Editing a minibinder against a Pseudozyma flocculosa TUDOR domain protein

The target is the hypervirulence associated protein TUDOR domain-containing protein of Pseudozyma flocculosa, or possibly one domain of it: MSTLMPSSTAGSIRSPPPFEPGDRVVFWTRLDGRVVKLEGLVIAVEDEQADVHTTLGQRSRVVQGVSFVNIVAWDQAIVLGFVSYH

The starting design is a 94-residue helical minibinder: SKEFEKQLKNLINSIGKDAKAYAKNAIKLFELLKNDPDALKEFEKRKNEVKKAVEKLSPEEQLKQLQALVKAAKKVPGAQQAYNIIKTPIINAQ

Structure prediction before any mutation:
Amino acid sequence: MSTLMPSSTAGSIRSPPPFEPGDRVVFWTRLDGRVVKLEGLVIAVEDEQADVHTTLGQRSRVVQGVSFVNIVAWDQAIVLGFVSYH
Amino acid sequence: SKEFEKQLKNLINSIGKDAKAYAKNAIKLFELLKNDPDALKEFEKRKNEVKKAVEKLSPEEQLKQLQALVKAAKKVPGAQQAYNIIKTPIINAQ
């Protein structure tokens, strides 16, 4: 049947992006020279990076350009123990 | 369940010790929780055991484990599907 393209990269075209706007995430970023862990909402993605809206010290902020390798979905962060529960 | 206990113990024992083993164990646990409602229910009771182990790590150490997980998820057969499982809500689906 149709073999429109070689299957050498099977799954790569059909793979959904790891993150997209609206995703609730846990992420790591550098703040004042220290790595910190924060929670937030992805508002934009580009080039394997995300801009993440977060609340830091009662203030709304957007942390720009967070690499996908520094982000985990919130529900999975729960399984991995990165999110505290009451 | 015997399989759930094994996978939970493997994950906890690798936290902070072997990032590659941690990554493999995390992927296996995600697949178990997705495919076994009883395991998911038991995990809800015991998730604090994982949290307590992770809390011993600095944010930088936790990040190294996440980065190993992301790298491993990209390399395992079916890894993009496994990585999408990481993204998909498991706990809130109940």
């Amino acid at each position: 049947m149709s073999t429109l393209m070689p299957s050498s990269t099977a799954g790569s075209i059909r793979s959904p992006p790891p993150f997209e706007p609206g995703d609730r995430v846990v992420f790591w970023t550098r703040l004042d020279g220290r790595v910190v862990k924060l929670e937030g909402l992805v508002i934009a993605v580009e080039d394997e990076q995300a801009d993440v809206h977060t609340t830091l010290g009662q203030r709304s902020r957007v942390v720009q350009g967070v690499s996908f390798v520094n982000i985990v979905a919130w529900d999975q962060a729960i399984v991995l123990g990165f999110v505290s529960y009451h | 369940s015997k399989e759930f206990e094994k996978q939970l113990k493997n994950l906890i024992n690798s936290i902070g010790k072997d990032a590659k083993a941690y990554a493999k164990n995390a992927i296996k646990l995600f697949e178990l929780l997705k495919n076994d409602p009883d395991a998911l229910k038991e995990f809800e009771k015991r998730k604090n055991e994982v949290k307590k182990a992770v809390e011993k790590l600095s944010p930088e150490e936790q990040l190294k484990q996440l980065q190993a997980l992301v790298k491993a998820a990209k390399k395992v057969p079916g890894a993009q599907q496994a990585y999408n499982i990481i993204k998909t809500p498991i706990i809130n689906a109940q």

The site has both nonpolar and polar regions. Target V79 and L80, together with the loop from G81 to Y85, form a largely hydrophobic surface facing binder helices 2 and 3. Binder helix 4 lies across target W28, V35, N70 and V72. Helix 5 and the binder's tail meet a more polar edge around target P18, D23, D75 and Q76.

All structures and binding effects here are computed estimates that only experiments could confirm. Each design is made from, and compared with, the best one so far, which I call the template.

Design 1. F30L in helix 2 and P89D in the tail leave predicted binding about the same. Binder F30 rests against target V79 and L80, whereas the smaller leucine reaches only V79. Binder P89 touches target D75, but the aspartate finds no lasting partner. Elsewhere, binder Y83 gains a backbone hydrogen bond to target Q76. The lost contacts seem either minor or compensated, and neither edit is kept.

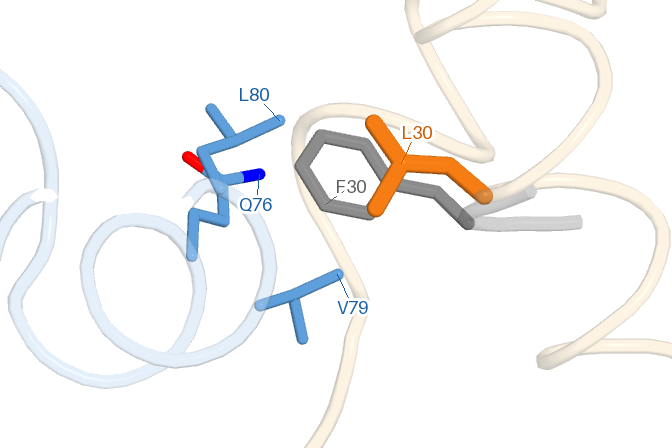
The F30L edit beside target Q76, V79 and L80, with the old side chain in gray, the new one in orange and target residues in blue. Only one of the repeated predictions is pictured each time, with dashes for its possible hydrogen bonds; only those that persist from model to model count as bonds in the text.

Design 2. With F30G alone, predicted binding is weaker. Glycine has no side chain to cover target V79 and L80, and binder K47 also loses its contact with target Y85. Since leucine is tolerated in design 1, this helix 2 position probably needs some hydrophobic bulk, though not necessarily a ring. Glycine may also loosen the helix. The template keeps F30.

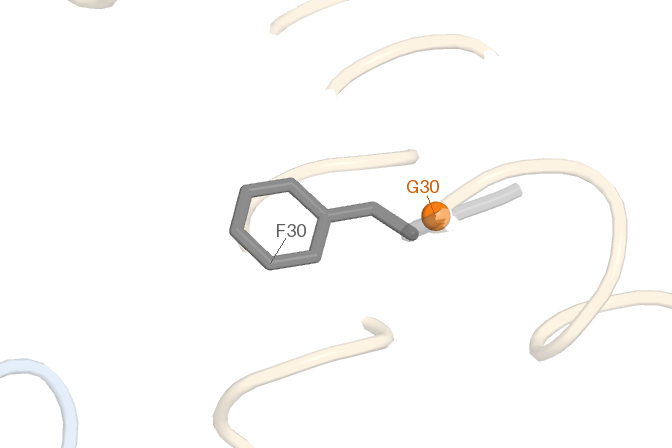
The F30G edit, with the old binder laid onto the new pose and no target residue near enough to draw.

Design 3. Combining E55D, L66A, K87M and P89V is predicted to destabilize the complex greatly. In helix 4, alanine at 66 keeps target W28 but exchanges N70 and V72 for F82. In helix 5, binder K87 forms salt bridges with target E20 and D23 and a hydrogen bond to the P17 backbone. The uncharged methionine gives these up and lies against target D75, Q76 and V79. Binder D55 in helix 3 only grazes target G81, V89 has no stable contact, and the pose shifts. Lost charge pairing and lost bulk are both plausible causes, but they cannot be separated here. The template stays.

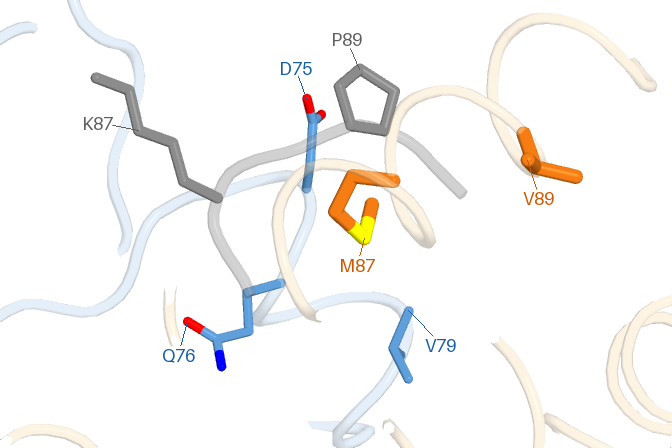
The K87M and P89V edits with target D75, Q76 and V79, the old binder laid onto the new pose.

Design 4. L66N in helix 4 and Y83K in helix 5 make the modelled interaction stronger. Leucine at 66 only nestles against target W28, N70 and V72, while asparagine keeps W28 and hydrogen bonds to the backbone of target V69 and I71. Tyrosine at 83 leans on target P18, while lysine bonds to the P18 backbone, forms a salt bridge with D23 and touches A73 and Q76. The binder also repositions, bringing its L29 and I86 against target V79. Both edits supply partners for polar target groups, so either could account for the gain. This becomes the template.

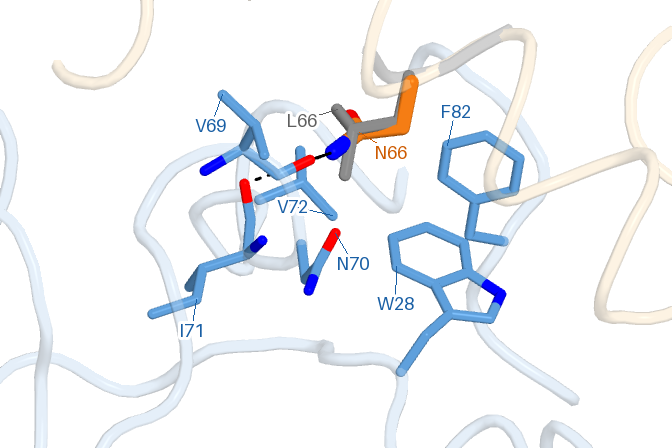
The L66N edit among target W28, V69, N70, I71, V72 and F82.

Design 5. Computed binding goes down sharply with Q62R and N66L, both in helix 4. In the template, binder Q62 sits against target W28 and F82 and hydrogen bonds to K37, while N66 bonds to the target backbone. The edited binder cannot be placed reliably, so there are no new contacts to interpret. Arginine might be repelled by target K37, and a leucine side chain cannot form hydrogen bonds, but both explanations are inferences. The edits are dropped.

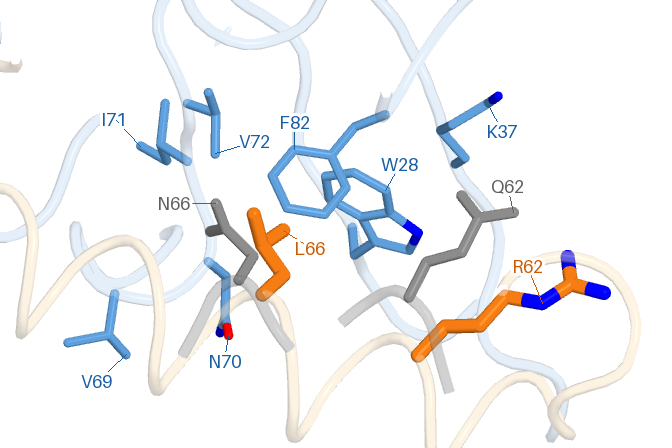
The N66L and Q62R edits with target residues including W28, K37, V69, I71 and F82.

Design 6. L69Y, a single edit in helix 4, is predicted to stabilize the complex. Leucine reaches only target L80. Tyrosine retains that contact, extends to V72 and hydrogen bonds to Q76, which suggests that a ring with a polar tip suits this boundary between nonpolar and polar surface. Around it, binder Y22 gains a hydrogen bond to the target L80 backbone, binder F43 meets target I78, and binder V50 moves from target L80 to G81. Y69 joins the template.

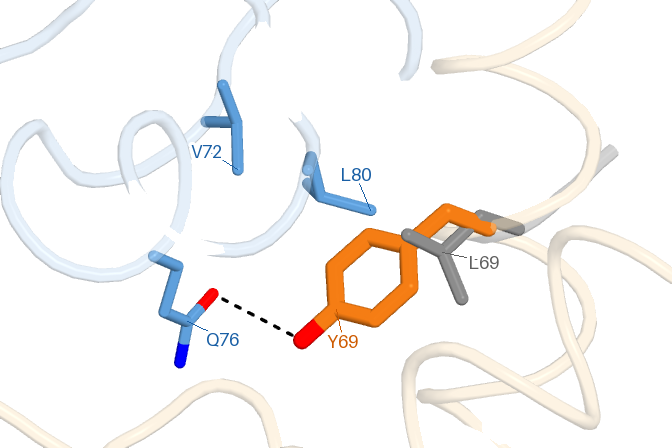
The L69Y edit with target V72, Q76 and L80.

Design 7. A79T in helix 5 makes no appreciable difference to computed binding. Both residues hydrogen bond to target Q76 through their backbone, and the threonine side chain adds no contact. The template keeps alanine.

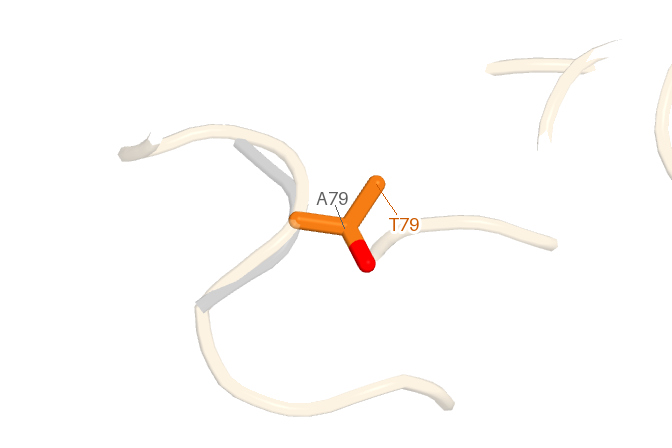
The A79T edit, with no target residue close enough to be shown.

Design 8. With A82L and N84Q in helix 5, the modelled interaction holds level. Alanine at 82 only brushes target D75 and Q76, and leucine makes a backbone hydrogen bond to Q76. Position 84 keeps its backbone bond to target D75. These are main-chain contacts, which may be why longer side chains bring no benefit. Neither edit is carried forward.

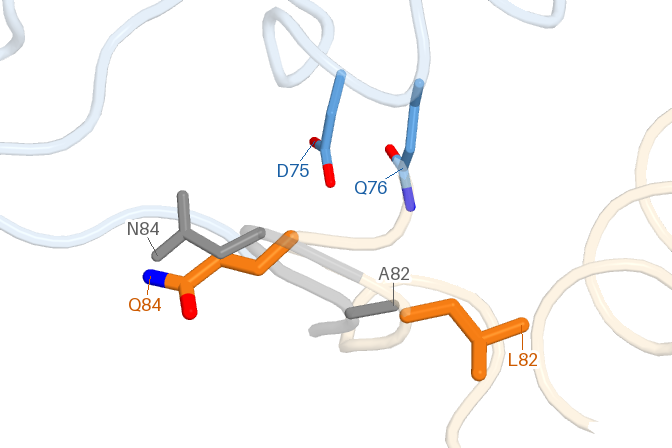
The A82L and N84Q edits beside target D75 and Q76.

Design 9. Q81E and K83Y, also in helix 5, leave predicted binding essentially unchanged. Glutamate at 81 loses the glutamine's hold on target P16, and tyrosine at 83 trades the salt bridge with target D23 for contact with Q76. Binder A79 and N84 lose their backbone bonds, while binder K87 gains contact with target D75. That so much can change to so little effect suggests an adaptable edge. It also hints that N66 matters more than K83 in design 4, although neither is tested alone. The template is unchanged.

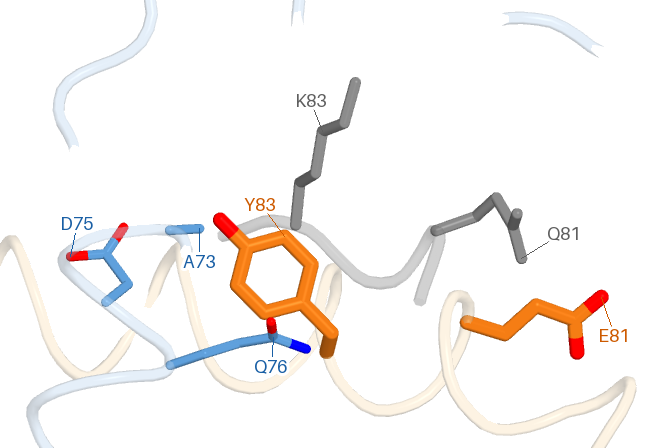
The K83Y and Q81E edits with target A73, D75 and Q76, the old binder laid onto the new pose.

Design 10. Computed binding stays about where it is after Q65M in helix 4. Glutamine and methionine are similar in length and both lie against target F82, so the more hydrophobic residue apparently has little to add. Q65 stays.

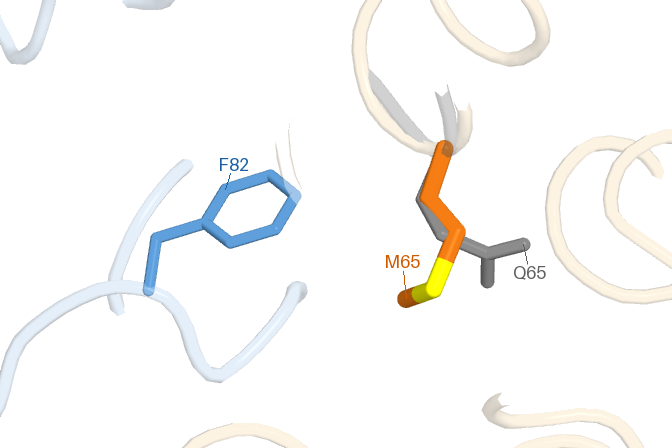
The Q65M edit next to target F82.

Design 11. V54I in helix 3 is predicted to be neutral. Both branched side chains touch target G81 and F82, and the extra carbon of isoleucine reaches nothing new. The edit is not kept.

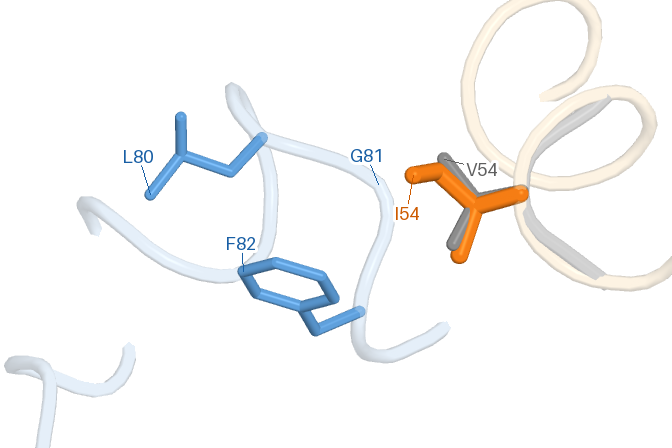
The V54I edit with target L80, G81 and F82.

Design 12. P59G, Q67E, Y69L and Q81E together make the modelled interaction much weaker. In helix 4, binder P59 touches target V35 and makes a backbone hydrogen bond to W28, whereas glycine only skims them. Glutamate at 67 keeps target V69 but loses the hydrogen bond to N70. Leucine at 69 gives up target V72 and Q76, and in helix 5 glutamate at 81 lets go of target P16. The pose shifts, and binder Y22 loses its bond to the target L80 backbone. Design 6 suggests that removing the tyrosine is part of the cost, but the other edits' shares are unknown. The template stands.

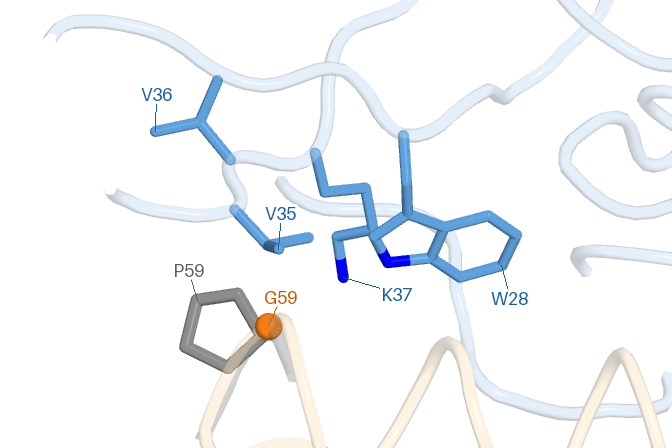
The P59G edit with target W28, V35, V36 and K37.

Design 13. Predicted binding is weaker with Q62A, L63I and Q65R in helix 4 plus Q80R in helix 5. Alanine at 62 keeps target W28 but loses F82 and the hydrogen bond to K37, and arginine at 65 has only marginal contact with target F82. Isoleucine at 63 preserves the leucine's contacts with target W28 and N70. Arginine at 80 keeps target P18 and adds F19 and a bond to the F68 backbone. Elsewhere, binder P59 loses its bond to target W28, and binder L33 and I86 leave target V79. The losses around W28, F82 and V79 plausibly outweigh the gains, and nothing is kept.

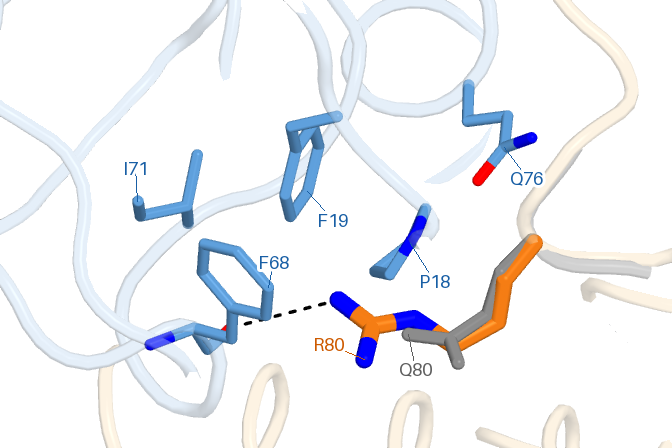
The Q80R edit with target P18, F19, F68, I71 and Q76.

Design 14. E60L, near the start of helix 4, has no real effect on computed binding. Glutamate and leucine both contact target V35, so the charge seems unimportant here. The template retains E60.

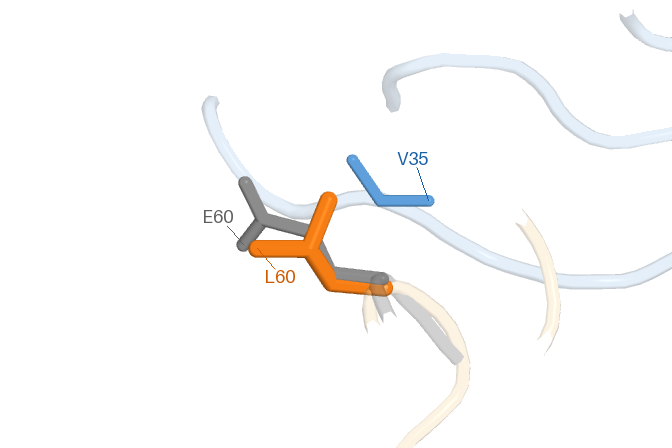
The E60L edit beside target V35.

Design 15. With N10D, K51R, V54T and A82Y, computed binding goes up. Position 10 in helix 1 has no lasting target contact before or after. In helix 3, arginine at 51 touches target V83 and S84 and threonine at 54 touches target G81 and F82, just as their predecessors do. In helix 5, tyrosine at 82 settles against target Q76, which alanine hardly reaches. Nearby, binder Q80 moves from target P18 to P16, binder K87 gains contact with target D75, and binder A79 and Q81 lose hydrogen bonds. These contacts do not clearly explain the gain or single out an edit. All four enter the template.

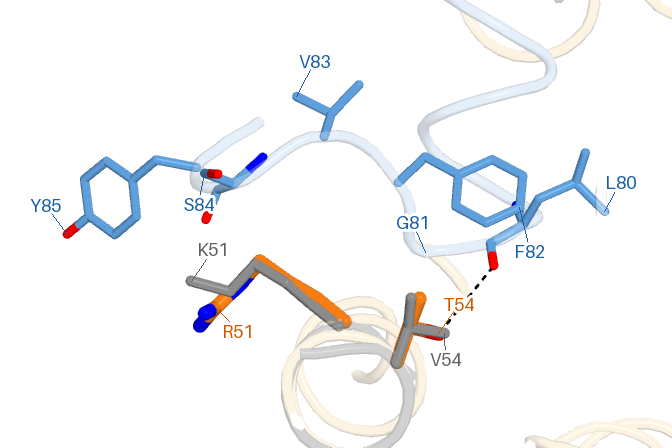
The K51R and V54T edits along target residues L80 to Y85.

Design 16. P59A in helix 4 leaves the modelled interaction much as it is. Alanine preserves the backbone hydrogen bond to target W28 and the contacts with V35 and V36, so the proline ring appears dispensable. Binder Q80 and K87 lose packing against target P16 and D75 at no evident cost. P59 stays.

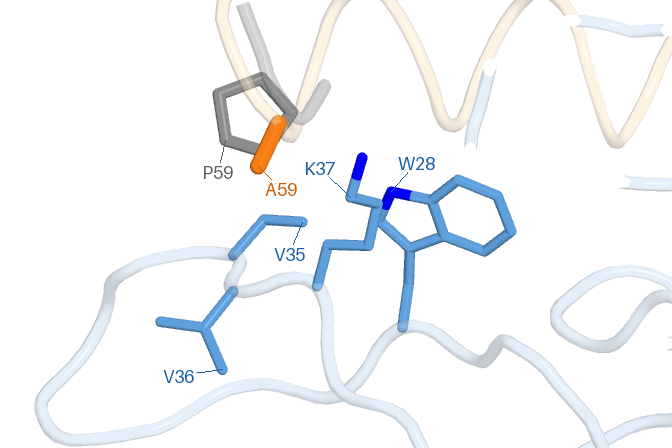
The P59A edit with target W28, V35, V36 and K37.

Design 17. Predicted binding is about equal after I86T and K87M in helix 5. Both original residues touch target D75 and bond to it through their backbone, and I86 also meets target I78. Their replacements make only glancing contact with D75, which suggests that this end of the helix contributes little in this template. Neither edit is kept.

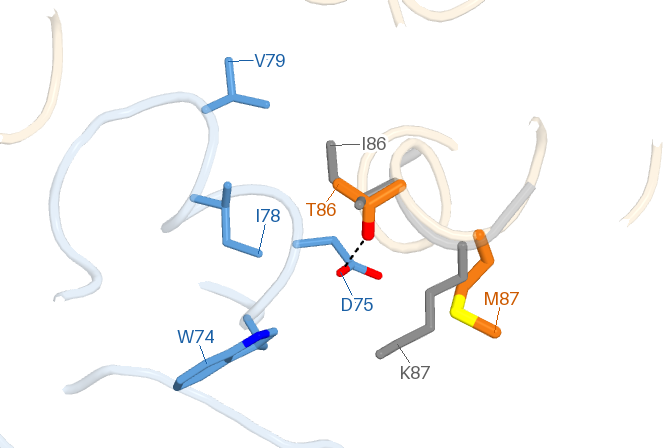
The K87M and I86T edits with target W74, D75, I78 and V79.

The best overall is design 15, which carries N10D, K51R, V54T, L66N, L69Y, A82Y and Y83K. Its predicted binding is much stronger than that of the starting design, and its interface is modelled with confidence.

Its sequence is: SKEFEKQLKDLINSIGKDAKAYAKNAIKLFELLKNDPDALKEFEKRKNEVRKATEKLSPEEQLKQNQAYVKAAKKVPGAQQYKNIIKTPIINAQ

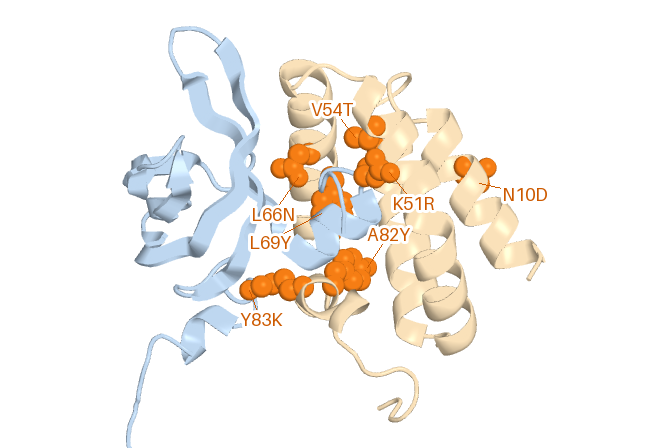
The whole final complex, with the target in pale blue, the binder in pale orange and the side chains that differ from the start as orange spheres.

Against this target, the predictions favor a helix 4 that combines close packing with well-placed hydrogen bonds. That means binder Q62 against target W28, F82 and K37, a small amide at 66 to meet the backbone of target V69 and I71, and tyrosine at 69 spanning target V72, L80 and Q76. The tyrosine has the cleanest support because it is tested alone. Proline or alanine serves at binder position 59, and position 30 favors a sizeable hydrophobic side chain over target V79 and L80.

Binder positions 54, 60 and 65 and much of helix 5 accept the substitutions tried, and even the salt bridge from binder K83 to target D23 appears replaceable. The predictions disfavor glycine at 30. On the less certain evidence of combined edits, they also argue against glycine at 59, alanine or arginine at 62, and replacements at 66 or 67 that give up hydrogen bonding to the target.